User: The target is a nuclear transport factor 2 family protein from Paracoccaceae: MQYSEVIAQMKRRADCLLRGDLDNLVKEYVFPFPVDLLSTRLVVCNPEDGRAMLDLQRKSLIERGVTTLHPEVTAIDLPRTGRLRIWVDWHEMAPTQDAVRVSSAVYYCSVHGGQLKFEMINYVRLSMPEMQPQFAALALSA

The starting nanobody is: EVQLVESGGGLVQAGGSLRLSCVASGIDFDDISMAWYRQPPGNERDWVATIGRDRTYYADSVKGRFTVSRDNAKNTLYLQMNSLEPEDTATYYCWDNDNYIWGQGTLVTVSS

Modelled complex:
Amino acid sequence: MQYSEVIAQMKRRADCLLRGDLDNLVKEYVFPFPVDLLSTRLVVCNPEDGRAMLDLQRKSLIERGVTTLHPEVTAIDLPRTGRLRIWVDWHEMAPTQDAVRVSSAVYYCSVHGGQLKFEMINYVRLSMPEMQPQFAALALSA
Amino acid sequence: EVQLVESGGGLVQAGGSLRLSCVASGIDFDDISMAWYRQPPGNERDWVATIGRDRTYYADSVKGRFTVSRDNAKNTLYLQMNSLEPEDTATYYCWDNDNYIWGQGTLVTVSS
Repeated sequence: MQYSEVIAQMKRRADCLLRGDLDNLVKEYVFPFPVDLLSTRLVVCNPEDGRAMLDLQRKSLIERGVTTLHPEVTAIDLPRTGRLRIWVDWHEMAPTQDAVRVSSAVYYCSVHGGQLKFEMINYVRLSMPEMQPQFAALALSA
Repeated sequence: EVQLVESGGGLVQAGGSLRLSCVASGIDFDDISMAWYRQPPGNERDWVATIGRDRTYYADSVKGRFTVSRDNAKNTLYLQMNSLEPEDTATYYCWDNDNYIWGQGTLVTVSS
């Protein structure tokens, strides 16, 4: 899978997230789905909780006035056949704010039928670290 | 080396029951989350059930009919399928997210 195809899918995911088309985003995850939030691992065990996590993320972006979520793909790695690692810096563009917030994530993906399926996300930089307890409650990391 | 092997599939009449097994080798079964998926003929793989550390989760289409469980001493994941319907016809796969591995699948055919 080429860089341009990866970038296009990340842009499509950002657009889906902001407009609230969450069911299509959830179908791209493989459950159970680990999410590393800096030092904390959460495991999202089902599509309903995955949708709730995405909706929480979407609502936070909208509340902060974000109108564009721009993916900068900084690296792609092919650790084995049929799998990818993708490094993305997510730039939050809000016309009403002076500073651009950035999240940085590593996506662990497989390719099924020409599409990326996300098997894990590692967030190495959070734009919204204050949301971590709400994500933990949804993912039932207990 | 990690391997997952499903078994227990077969032909069953509507209303019947089957129990699927997924035997894991080369892993520590404690604290891992695992899932069952199914792929109906000509369709994508669909999520069926997850067994986490403390809870189980089910797709709406199987709630009340299917039960996921595990036996850590035998490194085995189970799917008990009751009140089977023709729409349950699929190849069933187990998934281990710690090792990013699928089993090879076991075919379930439910006749009307």

Where do they meet?

Expert: Numbering is sequential along each chain, not by an antibody scheme. Binder Ser33, Thr50 and Asn97 surround target Pro32, while binder Trp95 and Trp102 rest against target Val30. Binder Trp47 and Tyr57 cover the target's Cys45 to Pro47 stretch, and binder Tyr100 reaches target Arg83 and Glu119. All structures and changes in binding here are predictions rather than measurements.

User: What happens on mutating the binder's alanine 35 to leucine and asparagine 97 to serine?

Expert: Predicted affinity is far lower. Ala35 only grazes target Phe31 and Pro32, and Asn97 leans on that proline. Leucine may crowd this spot, but no reliable complex emerges to show it.

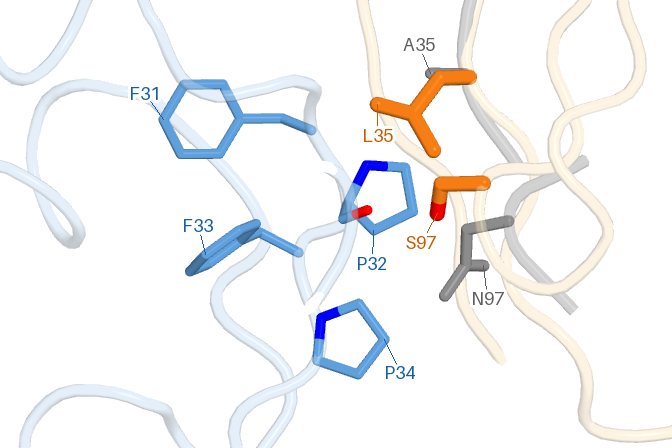
Alanine 35 to leucine and asparagine 97 to serine are overlaid on the incumbent's pose near target Phe31 and Pro32, with old side chains gray, new ones orange and target residues blue. The close-ups each come from a single predicted structure, whose polar contacts are dashed; the text goes by what most predictions agree on, which may be fewer bonds.

User: Serine 33 to tyrosine with tyrosine 57 to leucine?

Expert: This candidate is a poorer predicted binder, and it docks differently. Position 33 leaves target Pro32 for Val30, His112 and a hydrogen bond to Glu119. Position 57 leaves target Cys45 and Asn46 for Pro32. The new contacts apparently do not repay the old.

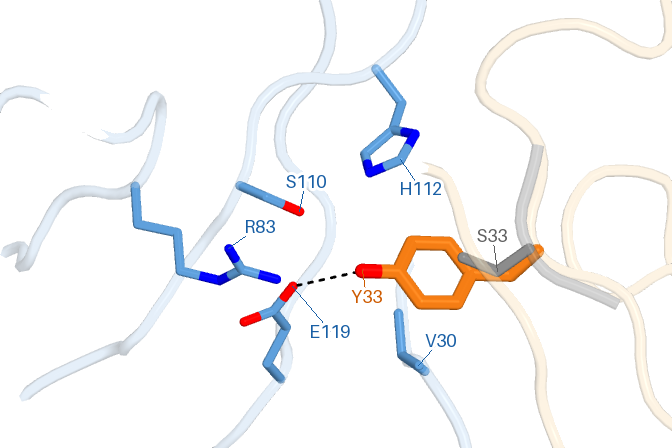
Serine 33 to tyrosine appears near target Val30, His112 and Glu119, with the old binder overlaid on the new pose.

User: How about alanine 35 to tryptophan and asparagine 97 to tyrosine?

Expert: They are predicted to destabilize the complex greatly. No dependable placement results, perhaps because two large rings cannot fit where smaller residues meet target Pro32.

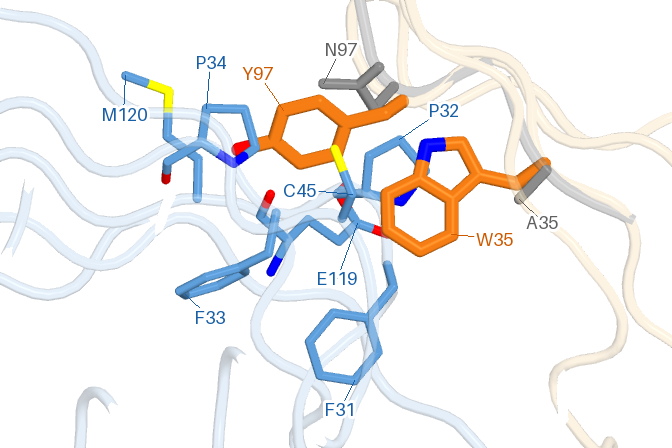
Alanine 35 to tryptophan and asparagine 97 to tyrosine are superimposed near target Phe31 and Pro32.

User: Serine 33 to tryptophan and tryptophan 95 to leucine?

Expert: The candidate is predicted to bind far more weakly. Its placement is uncertain, but leucine probably cannot span target Val30 and Glu119 as the broad Trp95 ring does.

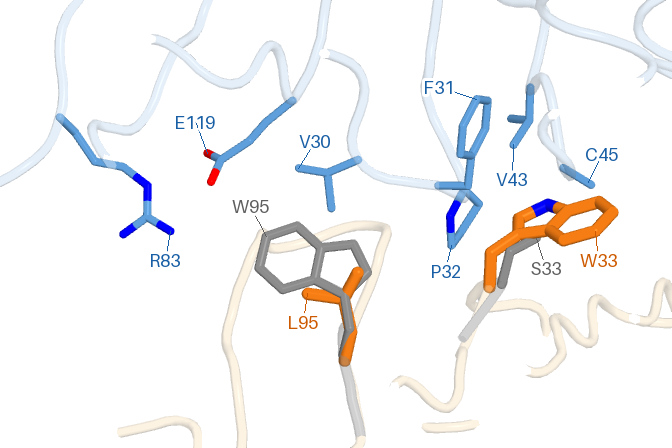
Serine 33 to tryptophan and tryptophan 95 to leucine are overlaid near target Val30, Pro32 and Glu119.

User: And serine 33 to arginine with tryptophan 95 to aspartate?

Expert: Predicted affinity is much lower. The original residues touch target Pro32 and Val30, nonpolar surfaces where burying charges is likely costly. The new contacts cannot be assigned.

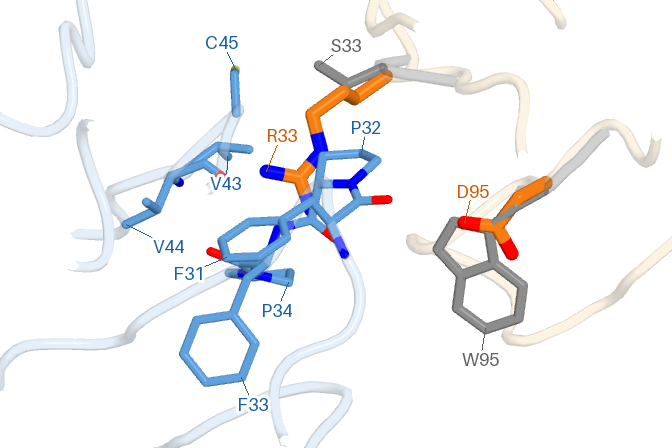
Serine 33 to arginine and tryptophan 95 to aspartate are superimposed near target Phe31 and Pro32.

User: What of threonine 50 to valine and tyrosine 100 to phenylalanine?

Expert: This is a far poorer predicted binder, with no trustworthy pose. Each mutation removes a hydroxyl. Thr50 hydrogen-bonds to the backbone of target Cys45, which valine's side chain cannot do, while Tyr100 bonds to target Arg83 through its own backbone. That makes position 50 a suspect, though neither mutation is isolated.

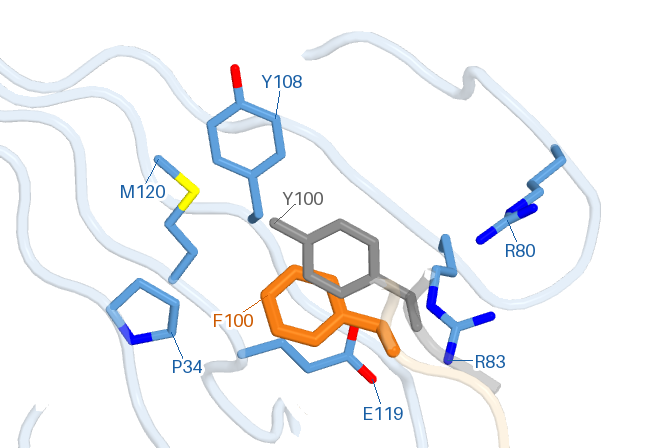
Tyrosine 100 to phenylalanine is overlaid near target Arg83, Glu119 and Met120.

User: Asparagine 97 to isoleucine plus tyrosine 100 to tryptophan?

Expert: Binding is predicted to be much weaker. Branching beside target Pro32, or a larger ring against target Glu119 and Met120, may fit badly, but the geometry is unresolved.

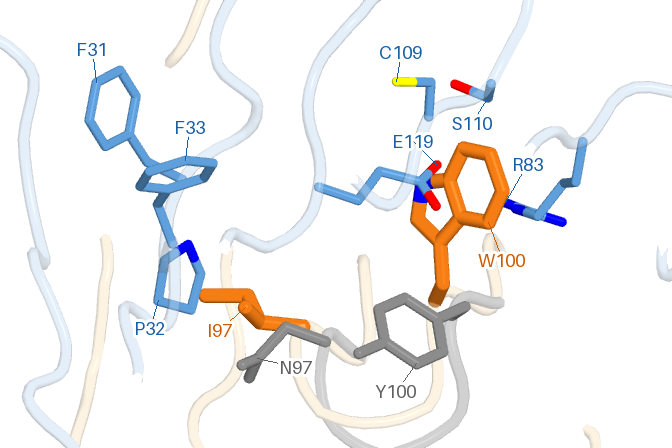
Asparagine 97 to isoleucine and tyrosine 100 to tryptophan are superimposed near target Pro32, Arg83 and Glu119.

User: Alanine 35 to leucine with threonine 50 to glycine?

Expert: The pair is predicted to destabilize the complex severely, leaving no clear pose. Glycine offers neither threonine's packing against target Pro32 nor its hydroxyl for Cys45, and leucine again adds bulk near target Phe31.

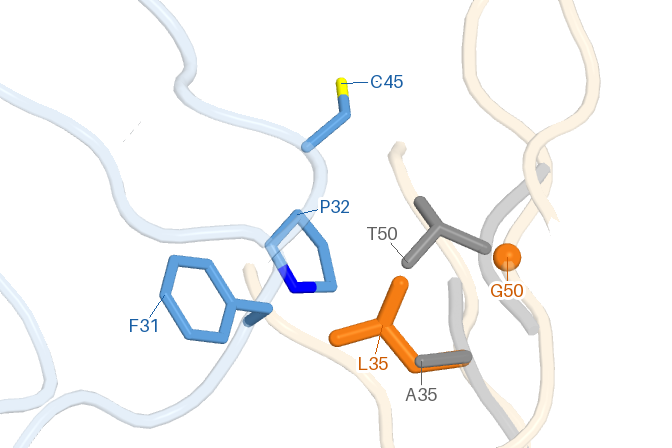
Alanine 35 to leucine and threonine 50 to glycine are overlaid near target Phe31, Pro32 and Cys45.

User: Tyrosine 57 to isoleucine and tyrosine 100 to aspartate?

Expert: Predicted affinity is far lower. The ring covering target Cys45 and Asn46 is gone, and aspartate may repel target Glu119, although no settled structure supports this.

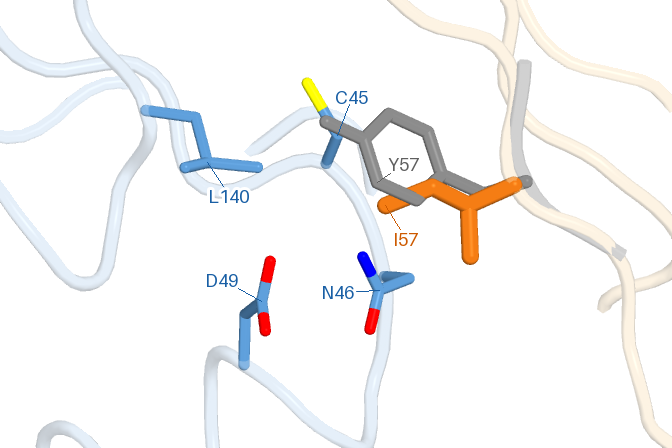
Tyrosine 57 to isoleucine is superimposed near target Cys45 and Asn46.

User: What about threonine 50 to valine and tyrosine 57 to histidine?

Expert: That makes a much poorer predicted binder. Both original residues contact target Cys45, so losing the threonine hydroxyl while shrinking the ring plausibly loosens that patch. Where the replacements sit is unclear.

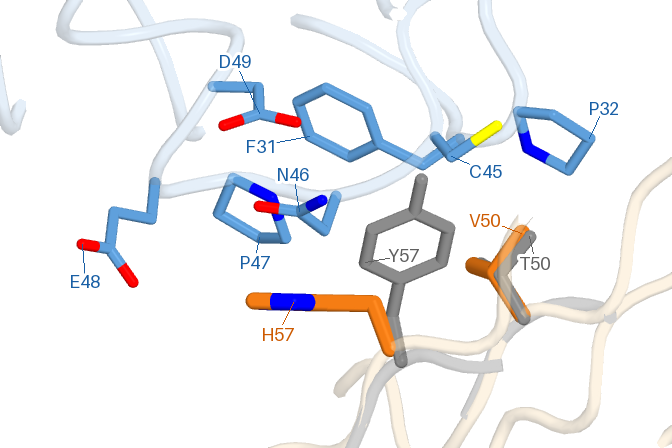
Threonine 50 to valine and tyrosine 57 to histidine are overlaid near target Pro32, Cys45 and Asn46.

User: Aspartate 54 to proline and tyrosine 57 to phenylalanine?

Expert: This candidate is predicted to bind far more weakly and cannot be placed reliably. The old contacts explain little: Asp54 only brushes target Ala142, and phenylalanine keeps a ring for target Cys45 and Asn46. Proline might distort CDR2.

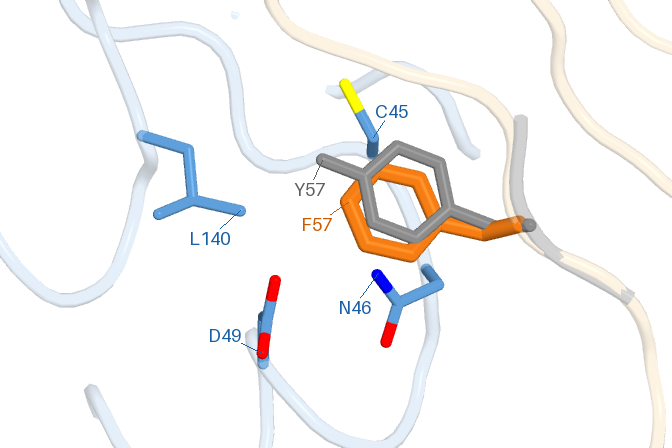
Tyrosine 57 to phenylalanine is superimposed near target Cys45, Asn46 and Asp49.

User: Threonine 50 to serine with tyrosine 100 to arginine?

Expert: Predicted affinity is higher, and this candidate replaces the starting design as the incumbent. Ser50 gives up threonine's packing but keeps the hydrogen bond to target Cys45. Arg100 retains the backbone bond to target Arg83, exchanges target Met120 for Tyr108, and forms a salt bridge with target Glu119. That pairing may outweigh the nearby positive charge of Arg83, though either mutation could contribute.

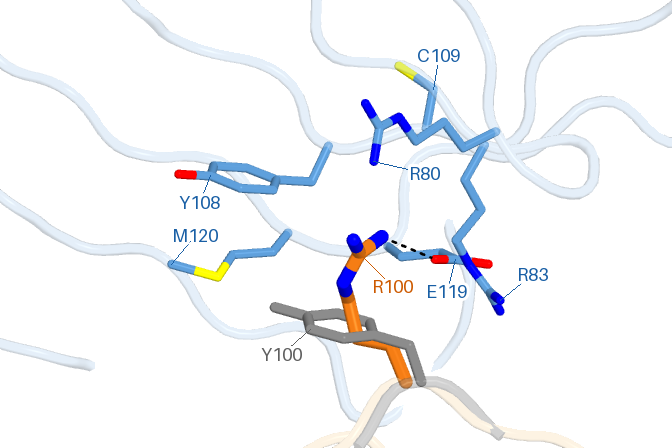
Tyrosine 100 to arginine appears with target Arg83, Tyr108 and Glu119.

User: From there, glycine 52 to proline and arginine 55 to valine?

Expert: They are predicted to destabilize the complex greatly. Neither original residue holds a consistent target contact and the new pose is uncertain, so contacts give no explanation. Replacing flexible glycine with rigid proline may reshape CDR2.

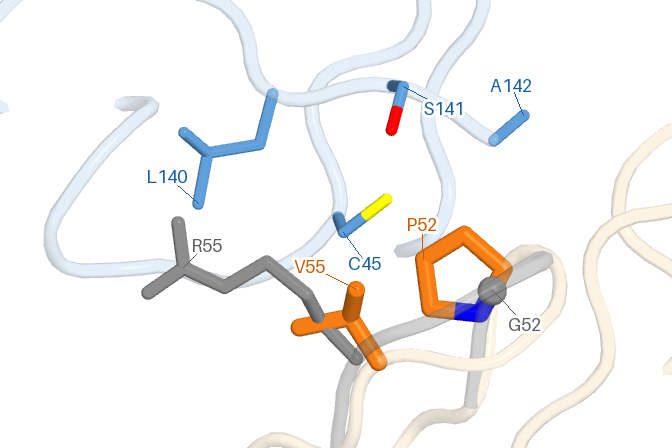
Glycine 52 to proline and arginine 55 to valine are overlaid near target Cys45 and Leu140.

User: Aspartate 98 to glutamate and arginine 100 to asparagine?

Expert: The result is a far poorer predicted binder than the incumbent. Asn100 keeps the backbone bond to target Arg83 but loses the Glu119 salt bridge and the packing against Tyr108 and Glu119. Position 98 loses only a faint touch on target Arg41, suggesting that arginine's reach and charge are the larger loss.

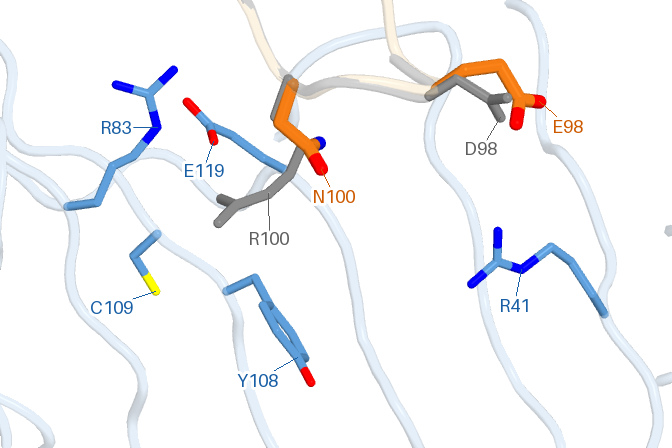
Aspartate 98 to glutamate and arginine 100 to asparagine appear with target Arg41, Arg83 and Glu119.

User: Methionine 34 to asparagine and tyrosine 57 to arginine?

Expert: Predicted affinity is lower. The binder shifts, and Arg57 forms salt bridges with target Glu48 and Asp49 in place of tyrosine's packing against Cys45, Asn46 and Leu140. Position 34 loses its light contact with target Pro32. New salt bridges do not guarantee a gain.

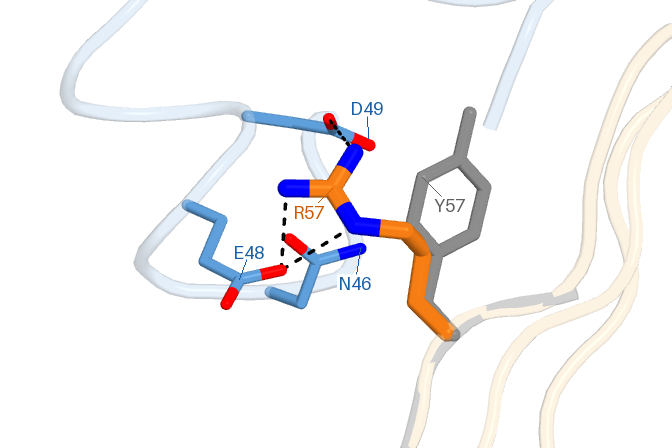
Tyrosine 57 to arginine appears near target Glu48 and Asp49, with the old binder overlaid on the new pose.

User: How about aspartate 98 to leucine with isoleucine 101 to proline?

Expert: This candidate is predicted to bind more weakly. Position 98 stops brushing target Arg41, while 101 still skims target Arg83. The unchanged binder Arg100, however, loses its salt bridge to target Glu119 and its packing against Tyr108. Its mutated neighbors probably reposition it.

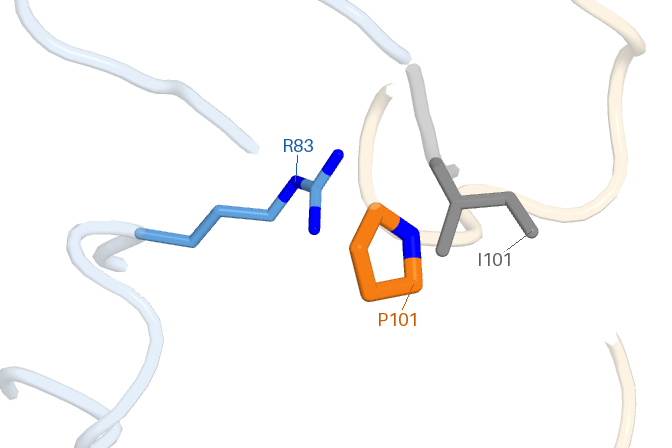
Isoleucine 101 to proline appears beside target Arg83.

User: What do serine 33 to tyrosine and tyrosine 57 to leucine do on this incumbent?

Expert: Predicted affinity is much lower, and this time no convincing pose appears. Tyrosine may be too large for serine's place beside target Pro32, and leucine may cover target Cys45, Asn46 and Leu140 less well.

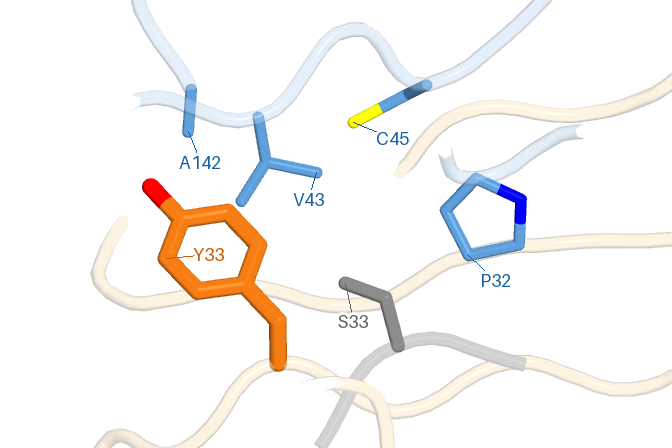
Serine 33 to tyrosine appears with target Pro32, Val43 and Cys45.

User: Glycine 52 to methionine and asparagine 97 to threonine?

Expert: This candidate is predicted to bind more tightly and becomes the incumbent. Where glycine has no lasting contact, flexible, nonpolar Met52 lies against target Val43, Cys45 and Leu140. Thr97 keeps the packing against target Pro32 and Pro34 and adds a hydrogen bond to the Pro32 backbone. Binder Ser50 also gains contact with Pro32, and binder Arg53 bonds to the backbone of target Ser141. The two mutations' shares cannot be separated.

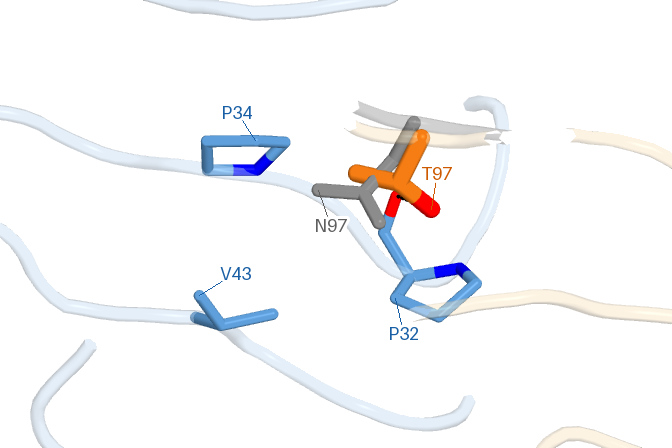
Asparagine 97 to threonine appears with target Pro32, Pro34 and Val43.

User: Which design is best overall?

Expert: It carries threonine 50 to serine, glycine 52 to methionine, asparagine 97 to threonine and tyrosine 100 to arginine, and is a far better predicted binder than the start: EVQLVESGGGLVQAGGSLRLSCVASGIDFDDISMAWYRQPPGNERDWVASIMRDRTYYADSVKGRFTVSRDNAKNTLYLQMNSLEPEDTATYYCWDTDNRIWGQGTLVTVSS

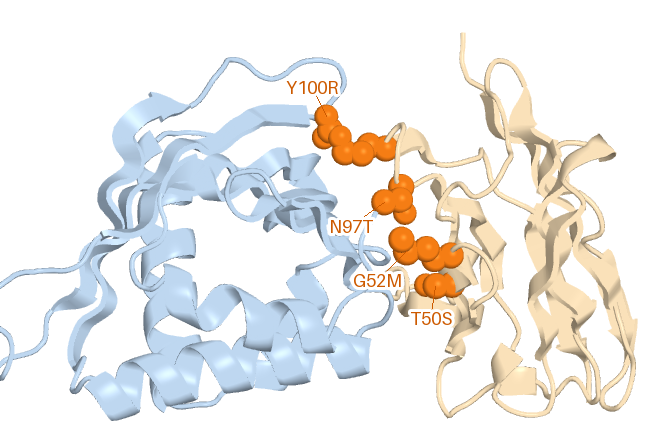
The whole complex shows the target in pale blue and the binder in pale orange, with mutated side chains as orange spheres.

User: What does this target want from a binder?

Expert: The predictions favor small hydroxyl-bearing residues around target Pro32: binder Ser33, plus Ser50 and Thr97, which bond to the target backbone. They favor a flexible hydrophobic residue at 52 for target Val43, Cys45 and Leu140, and a long positive one at 100 for target Glu119. Binder aromatics complete the interface: Tyr37, Trp95 and Trp102 on target Val30, and Trp47 and Tyr57 around target Asn46.

They disfavor bulk at binder positions 33 and 35, losing the hydroxyl at 50, replacing Tyr57 or Trp95, and proline at 52, 54 or 101. Because the mutations come in pairs, each single-position preference remains an inference.